The target is an antitoxin VbhA domain-containing protein from Hymenobacter: MHSGTFNPKFAANEQTPEQRQHIVEQALAISRSQDREPSAEAHAQYARYVQGELTMEEVVAEIMQGKILRAASGFAQTGR

The starting binder is a nanobody, numbered sequentially along its chain: EVQLVESGGGLVQAGGSLRLSCVASGIIVRNSNMAWYRQPPGNERDWVATIYRTVILYADSVKGRFTVSRDNAKNTLYLQMNSLEPEDTATYYCWDGKNNIWGQGTLVTVSS

The two are predicted to dock like this:
Amino acid sequence: MHSGTFNPKFAANEQTPEQRQHIVEQALAISRSQDREPSAEAHAQYARYVQGELTMEEVVAEIMQGKILRAASGFAQTGR
Amino acid sequence: EVQLVESGGGLVQAGGSLRLSCVASGIIVRNSNMAWYRQPPGNERDWVATIYRTVILYADSVKGRFTVSRDNAKNTLYLQMNSLEPEDTATYYCWDGKNNIWGQGTLVTVSS
Repeated sequence: MHSGTFNPKFAANEQTPEQRQHIVEQALAISRSQDREPSAEAHAQYARYVQGELTMEEVVAEIMQGKILRAASGFAQTGR
Repeated sequence: EVQLVESGGGLVQAGGSLRLSCVASGIIVRNSNMAWYRQPPGNERDWVATIYRTVILYADSVKGRFTVSRDNAKNTLYLQMNSLEPEDTATYYCWDGKNNIWGQGTLVTVSS
């Protein structure tokens, strides 16, 4: 097993797409055990995290920004 | 403008297979963050699978039975469904994550 260069944006257990996918799968399993289904937007951001495009902190920021923009539009929305 | 059109749904016996198609315009499927969802009769819409670049994620309930793929020349996303069960009965939707656009859906009915 030889992983190229360490990426300091990610923890030691987040260095490969496989490691990041495992983390997402664990997070989804926890959410489902609590009867919480992530929104469609959240699932899309998780794929970007696994790809290495975003850190988990950036995923959270993207999800929160989407909620702010929907609220700012002035439309009443049921949360998801 | 983005449009997604699903097709390929129908009636199938348990154990059977179907392939759903989602033809896209206004986006390039190869580069898009896209997903399949399903809504069983009388229930909430459930996540099935997501595809973005080289990443494909599946819901546990379909892993090993369903496969997502693309045909970039036809700008089409596919969902190959094998070993179908009555619990797979639902309207299946294609979703574009960047623009938050849904297709109209295609109905899959799995009889026992």

The site is mostly helical, spanning target residues Q21 to A29 and E37 to E53. The binder's CDR2 loop meets target Q21, A47, R48, V50, Q51 and E53, while CDR1 and CDR3 meet target A44, and framework residues add further contacts. All structures and outcomes here are computed predictions, with nothing measured by experiment. Each design makes replacements in the current lead, the best binder so far.

## Design 1: T54Y/L57G

Binder T54 hydrogen-bonds to target Q51, and binder L57 rests on target Q21 and A47. Does T54Y/L57G make the binder stick better?

No, predicted binding is far worse, and no reliable bound arrangement emerges. Losing the threonine's bond, the leucine's packing or both could be responsible. The starting binder remains the lead.

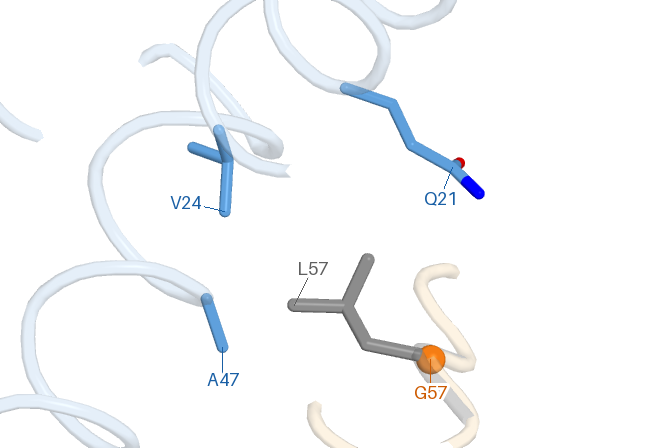
L57G laid onto the earlier pose, with the old side chain gray, the new residue orange, and target Q21, V24 and A47 blue. These views use one predicted model apiece and draw its polar contacts as dashes; the text follows the consensus of the predictions, so the two can differ.

## Design 2: V55T/L57I

Binder V55 sits against target A47, V50 and Q51, and binder L57 against target Q21 and A47. Is V55T/L57I enhancing, neutral or detrimental?

Strongly enhancing, by prediction, and it becomes the current lead. T55 keeps valine's contacts and adds a hydrogen bond to target Q51. I57 brushes target Q21, V24, E25, L28, A47 and V50, while the backbone of binder I56 gains a hydrogen bond to target Q21. The added bonds probably help, though this design cannot divide the credit between the replacements.

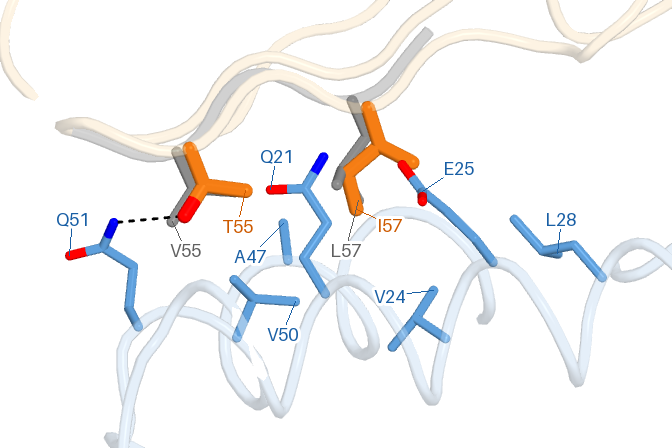
V55T/L57I beside target Q21, V24, A47, V50 and Q51.

## Design 3: T50S

Binder T50 only grazes target H43 and A47. Which way does binding move with T50S?

Sharply downward in the prediction, with no dependable placement on the target. Such faint contacts do not explain the loss, though threonine's methyl group may support the shape of CDR2.

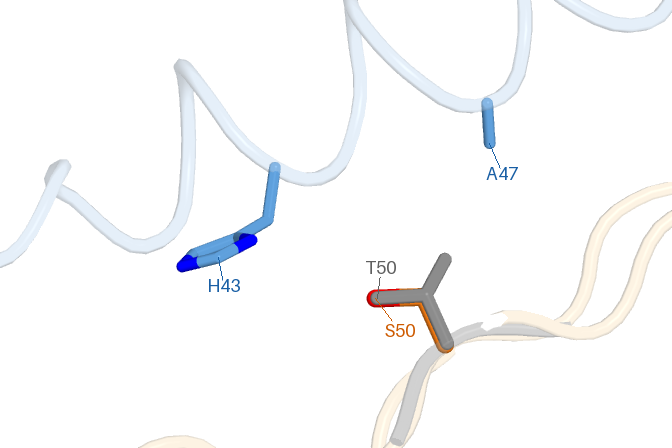
T50S beside target H43 and A47.

## Design 4: T55N/I57L

Binder T55 contacts target A47 and V50 and hydrogen-bonds to Q51, while binder I57 skims the patch around target V24. True or false: T55N/I57L binds less tightly than the current lead?

True, it is predicted to bind far less tightly, and its position on the target is uncertain. Both replacements remove a branch next to the backbone, which may alter the loop's fit.

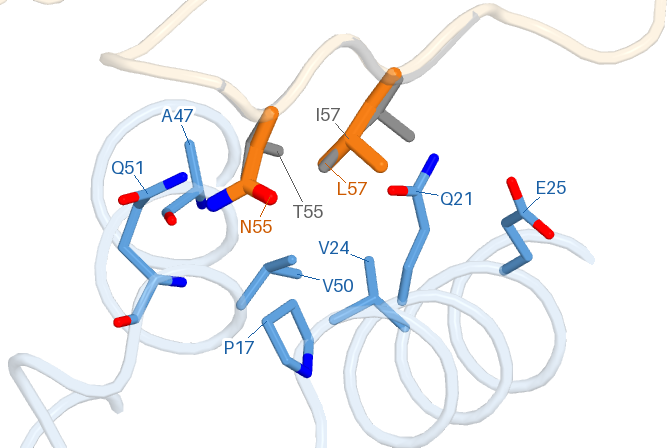
T55N/I57L laid onto the earlier pose, near target Q21, V24, A47, V50 and Q51.

## Design 5: R53K

Binder R53 lies against target Q51. Does R53K improve the binder's grip?

Yes, predicted binding improves, and R53K joins V55T/L57I in the current lead. K53 keeps the contact with target Q51 and adds a salt bridge to target E53. Both side chains are positive, so the shorter lysine probably just places its charge better.

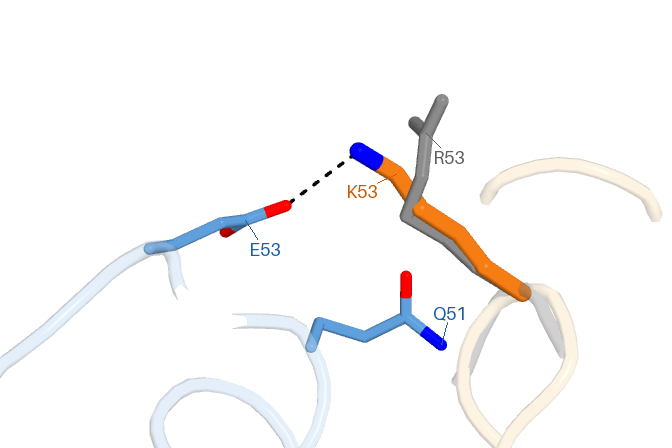
R53K beside target Q51 and E53.

## Design 6: T55I

Binder T55 rests on target A47 and V50 and hydrogen-bonds to Q51. Would you class T55I as enhancing, neutral or detrimental?

Strongly detrimental to predicted affinity. I55 touches target V50 and Q51, but loses the hydrogen bond and the packing against A47. Extra nonpolar bulk seems a poor exchange for threonine's hydroxyl.

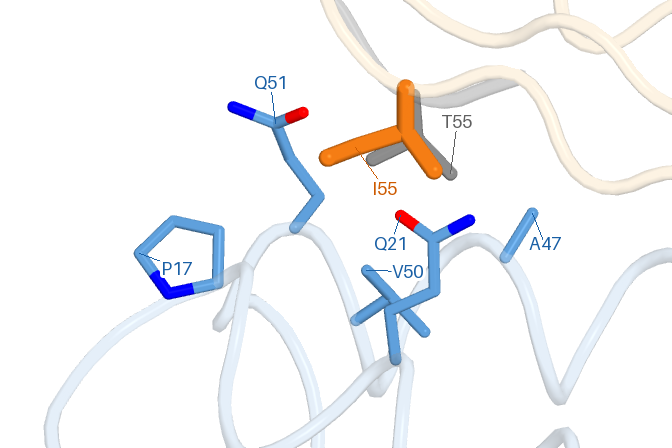
T55I beside target A47, V50 and Q51.

## Design 7: N33Y

Binder N33 sits on target A44 and hydrogen-bonds to its backbone. In which direction does N33Y move binding?

Far downward, as modelled, leaving no trustworthy bound structure. A tyrosine ring is probably too large to reproduce asparagine's close approach to the helix backbone.

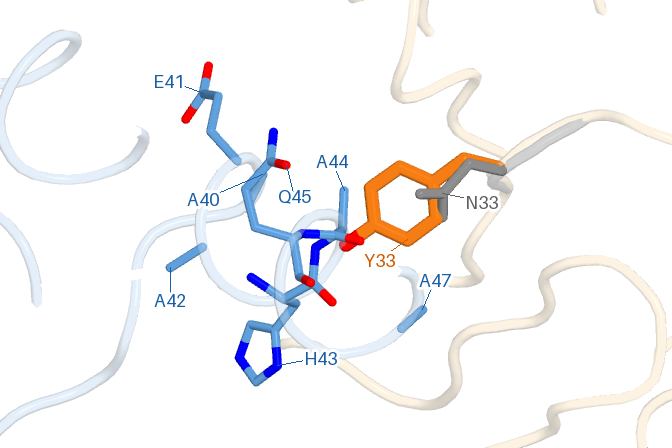
N33Y laid onto the earlier pose, near target A40, H43, A44 and A47.

## Design 8: T54D/I57W

Binder T54 hydrogen-bonds to target Q51, and binder I57 lightly touches target Q21, V24, L28, A47 and V50. True or false: T54D/I57W weakens binding?

True, predicted binding is much weaker, and the binder cannot be placed reliably. The new charge at 54, the large ring at 57 or both may be at fault.

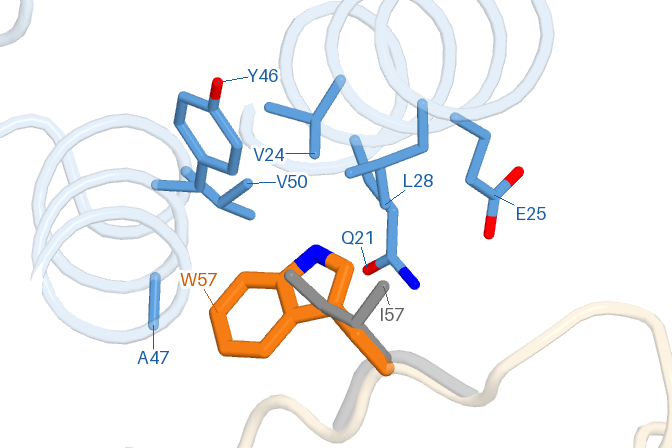
I57W laid onto the earlier pose, near target Q21, V24, L28, A47 and V50.

## Design 9: Y52W/I57H

Binder Y52 lies across target A47, R48, Q51 and E53, hydrogen-bonding to E53 and, through backbone, to Q51. Binder I57 skims the patch around target V24. Does Y52W/I57H stick better?

No, it is predicted to bind far worse, with no clear docking arrangement. Tryptophan lacks tyrosine's hydroxyl, and histidine brings a polar ring to a largely nonpolar patch. Either could matter.

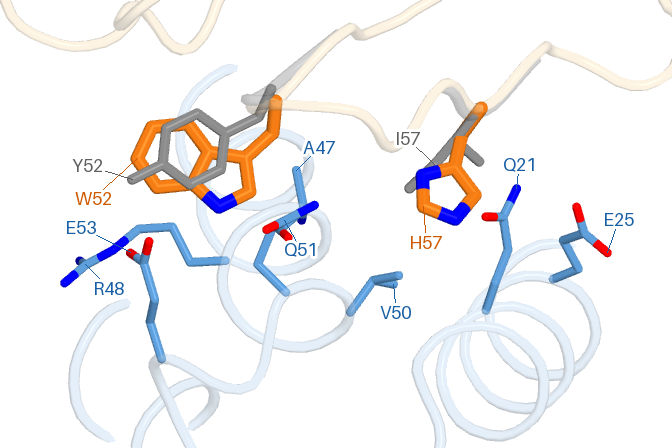
Y52W/I57H laid onto the earlier pose, near target Q21, A47, R48, Q51 and E53.

## Design 10: Y52F/T55V

Binder Y52 hydrogen-bonds to target E53, and binder T55 to target Q51. Is Y52F/T55V enhancing, neutral or detrimental?

Very detrimental in the prediction, and the bound geometry is unresolved. Both replacements roughly preserve shape while removing a hydroxyl, which suggests that at least one of these polar groups is important.

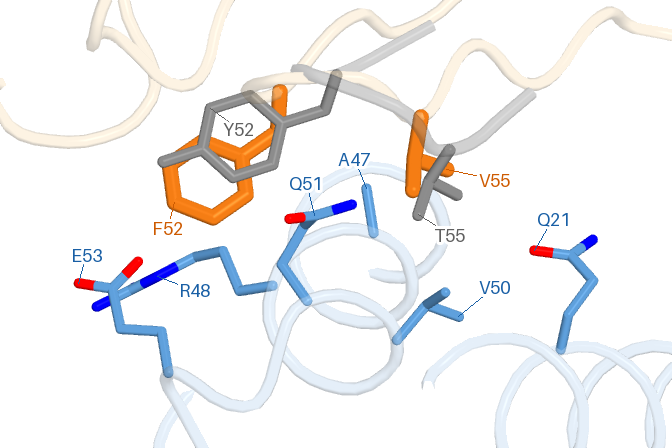
Y52F/T55V beside target A47, R48, V50, Q51 and E53.

## Design 11: N33V/G97S

Binder N33 hydrogen-bonds to the backbone of target A44, while binder G97, in CDR3, has no consistent contact. Where does N33V/G97S take binding?

Predicted binding falls steeply. V33 lies against target A44, A47 and R48 without the hydrogen bond, and S97 grazes target A44 and R48. Binder T55 also loses its packing against target A47. The missing bond is a plausible cause, but this pair alone cannot show that.

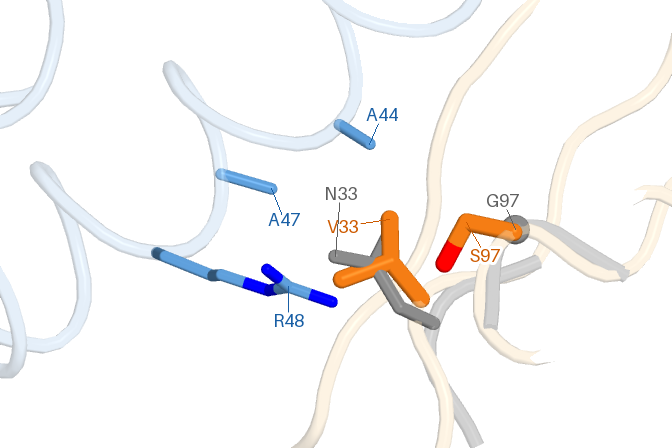
N33V/G97S beside target A44, A47 and R48.

## Design 12: T55N

Binder T55 combines a hydrogen bond to target Q51 with packing against A47 and V50. True or false: T55N alone loosens binding?

True, and by a large predicted margin, with no dependable pose. Asparagine can also hydrogen-bond, so polarity alone seems insufficient. Threonine's compact, branched shape probably matters too.

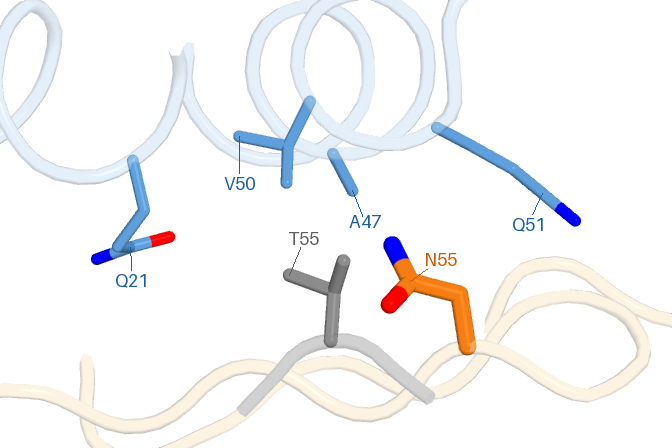
T55N beside target Q21, A47, V50 and Q51.

## Design 13: N33E/N100K

Binder N33 hydrogen-bonds to the backbone of target A44, and binder N100, in CDR3, makes no lasting contact. Does N33E/N100K help the binder hold on?

No, computed binding is far worse. E33 still touches target A44 and forms a salt bridge with target R48, K100 meets target E41, and binder I57 settles against target A47. The bond to the A44 backbone is gone, however, and may be worth more than these gains.

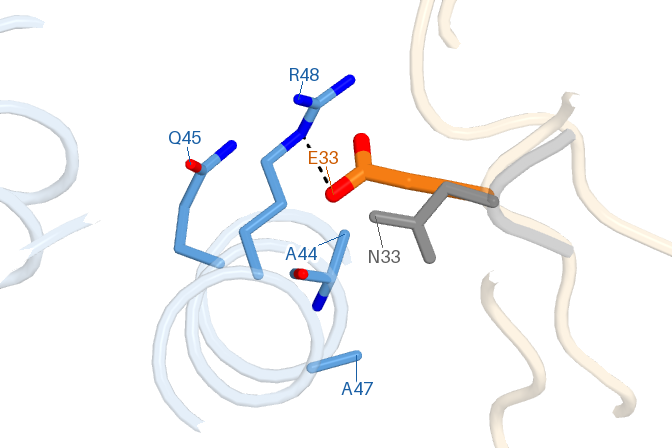
N33E beside target A44, Q45, A47 and R48.

## Design 14: I57L

Binder I57 brushes target Q21, V24, L28, A47 and V50. Is I57L, a return to the starting residue, enhancing, neutral or detrimental?

Detrimental, though the predicted loss is more moderate than the preceding ones. L57 presses more firmly on target Q21, V24 and A47, so isoleucine's lighter, broader fit appears to suit this patch better.

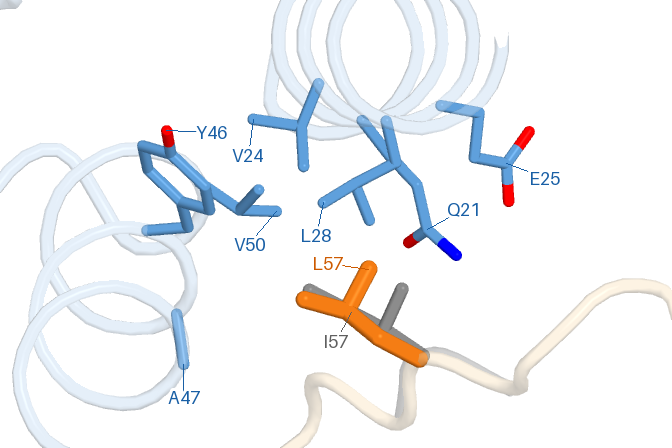
I57L beside target Q21, V24, L28, A47 and V50.

## Design 15: I57W

Binder I57 lightly spans the target helices carrying V24 and A47. Which way does binding move with I57W alone?

Steeply downward by prediction, with no reliable bound arrangement. Tryptophan is probably too bulky here, so light contact need not mean spare room.

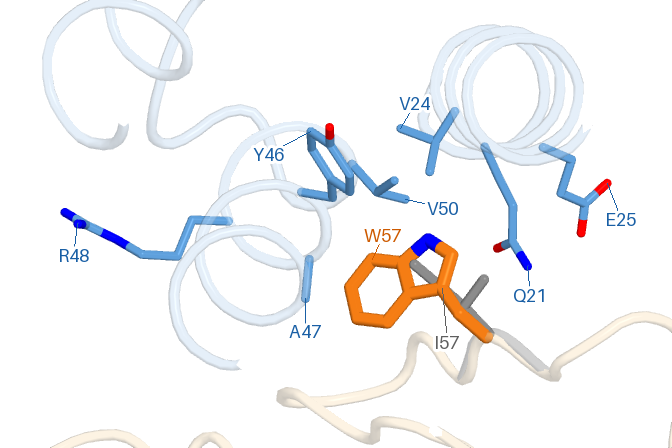
I57W laid onto the earlier pose, near target Q21, V24, Y46, A47 and V50.

## Design 16: Y52F/K53N

Binder Y52 and K53 both touch target Q51 and engage target E53, by a hydrogen bond and a salt bridge respectively. True or false: Y52F/K53N binds less tightly than the current lead?

True, it is expected to bind far less tightly, and its placement is uncertain. Removing both the hydroxyl and the positive charge probably costs the hold on target E53, though neither effect is isolated.

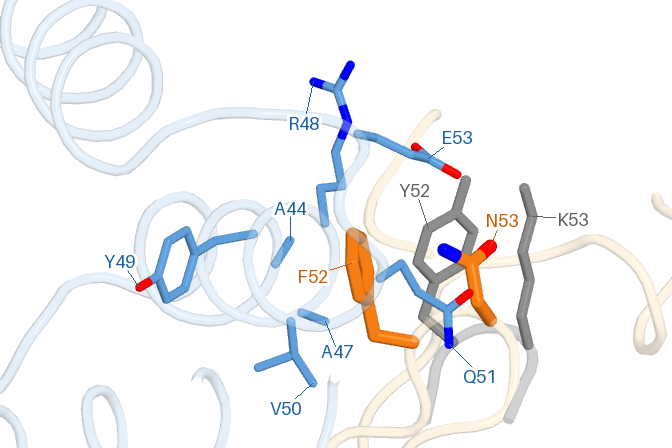
Y52F/K53N laid onto the earlier pose, near target A47, R48, Q51 and E53.

## Design 17: T54D/T55V

Binder T54 and T55 both hydrogen-bond to target Q51, and T55 also rests on target A47 and V50. Does T54D/T55V make the binder stick better?

No, predicted binding is much worse. D54 only grazes target Q51, V55 lies against target V50 and Q51, and binder I57 gains packing against target A47. Losing both threonines' hydrogen bonds is the likely cost.

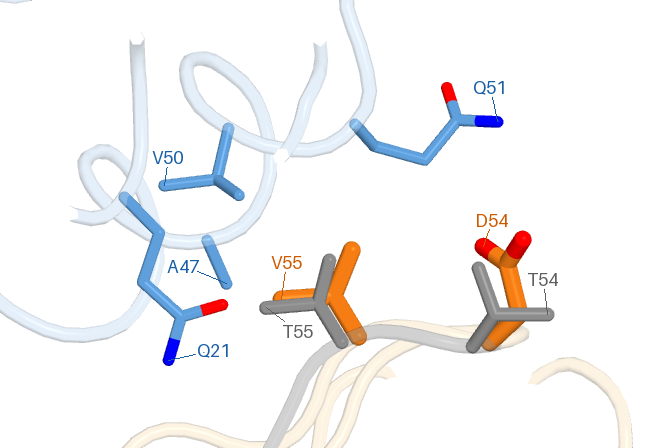
T54D/T55V beside target Q21, A47, V50 and Q51.

## Design 18: G97S

Binder G97 has no consistent contact with the target. Is G97S alone enhancing, neutral or detrimental?

Enhancing, as predicted binding improves, and G97S enters the current lead. S97 only brushes target A44, which hardly explains the gain, but replacing flexible glycine may steady CDR3. This result also points to N33V as the likely problem in design 11.

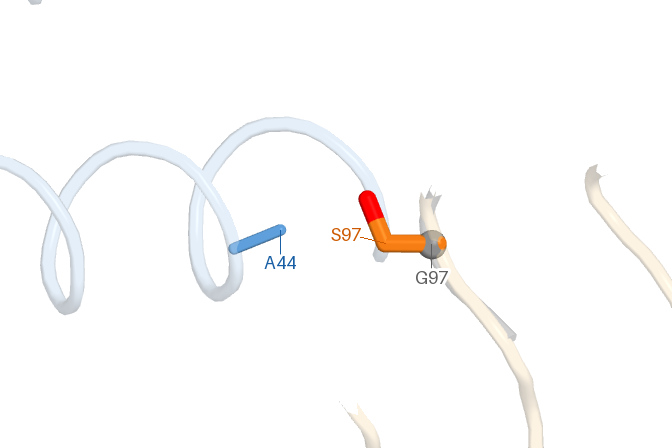
G97S beside target A44.

## Design 19: I57R

Binder I57 skims target Q21, V24, E25, L28, A47 and V50. In which direction does I57R move binding?

Far downward in the prediction, with no trustworthy pose, so the current lead stands. Although target E25 offers an opposite charge, a long, charged side chain probably fits this largely nonpolar patch poorly.

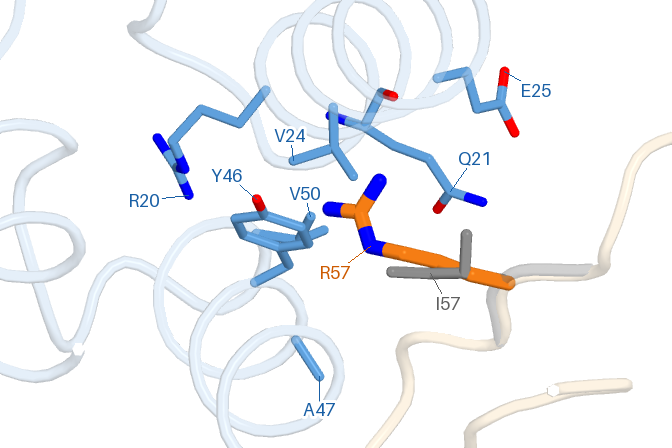
I57R laid onto the earlier pose, near target Q21, V24, E25, A47 and V50.

## What the predictions favor

The best design carries R53K/V55T/L57I/G97S. Its interface is modelled with confidence, and it is predicted to bind far better than the starting binder.

Its sequence is: EVQLVESGGGLVQAGGSLRLSCVASGIIVRNSNMAWYRQPPGNERDWVATIYKTTIIYADSVKGRFTVSRDNAKNTLYLQMNSLEPEDTATYYCWDSKNNIWGQGTLVTVSS

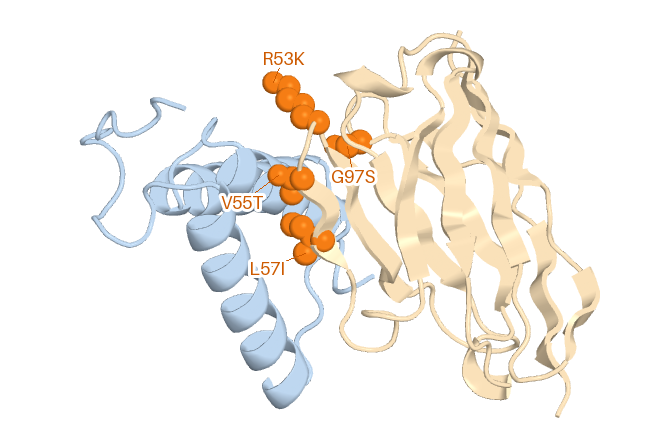
The final complex, with the target pale blue, the binder pale orange and the side chains that differ from the start as orange spheres.

The predictions favor a CDR2 that supplies polar partners for target Q51 and E53. On the binder, that means tyrosine at 52 for packing and hydrogen bonding, lysine at 53 for the salt bridge, and compact threonines at 54 and 55 to bond with target Q51. Y52 and T54 change only alongside other residues, so their individual importance is less certain.

Elsewhere on the binder, the predictions prefer nonpolar isoleucine at 57, threonine at 50, serine at 97, and asparagine at 33 to reach the backbone of target A44. Binder Y37, W47 and W95 provide aromatic packing across target L28, A40, H43 and A44, and binder K63 forms a salt bridge with target E25, though no design tests these positions.

The replacements to avoid, by prediction, put large rings at binder 33 or 57, add charge at 57, or strip hydroxyls from CDR2. Even small changes in shape at 50 and 55 are costly, and in these designs new contacts do not make up for lost hydrogen bonds to target A44 or Q51.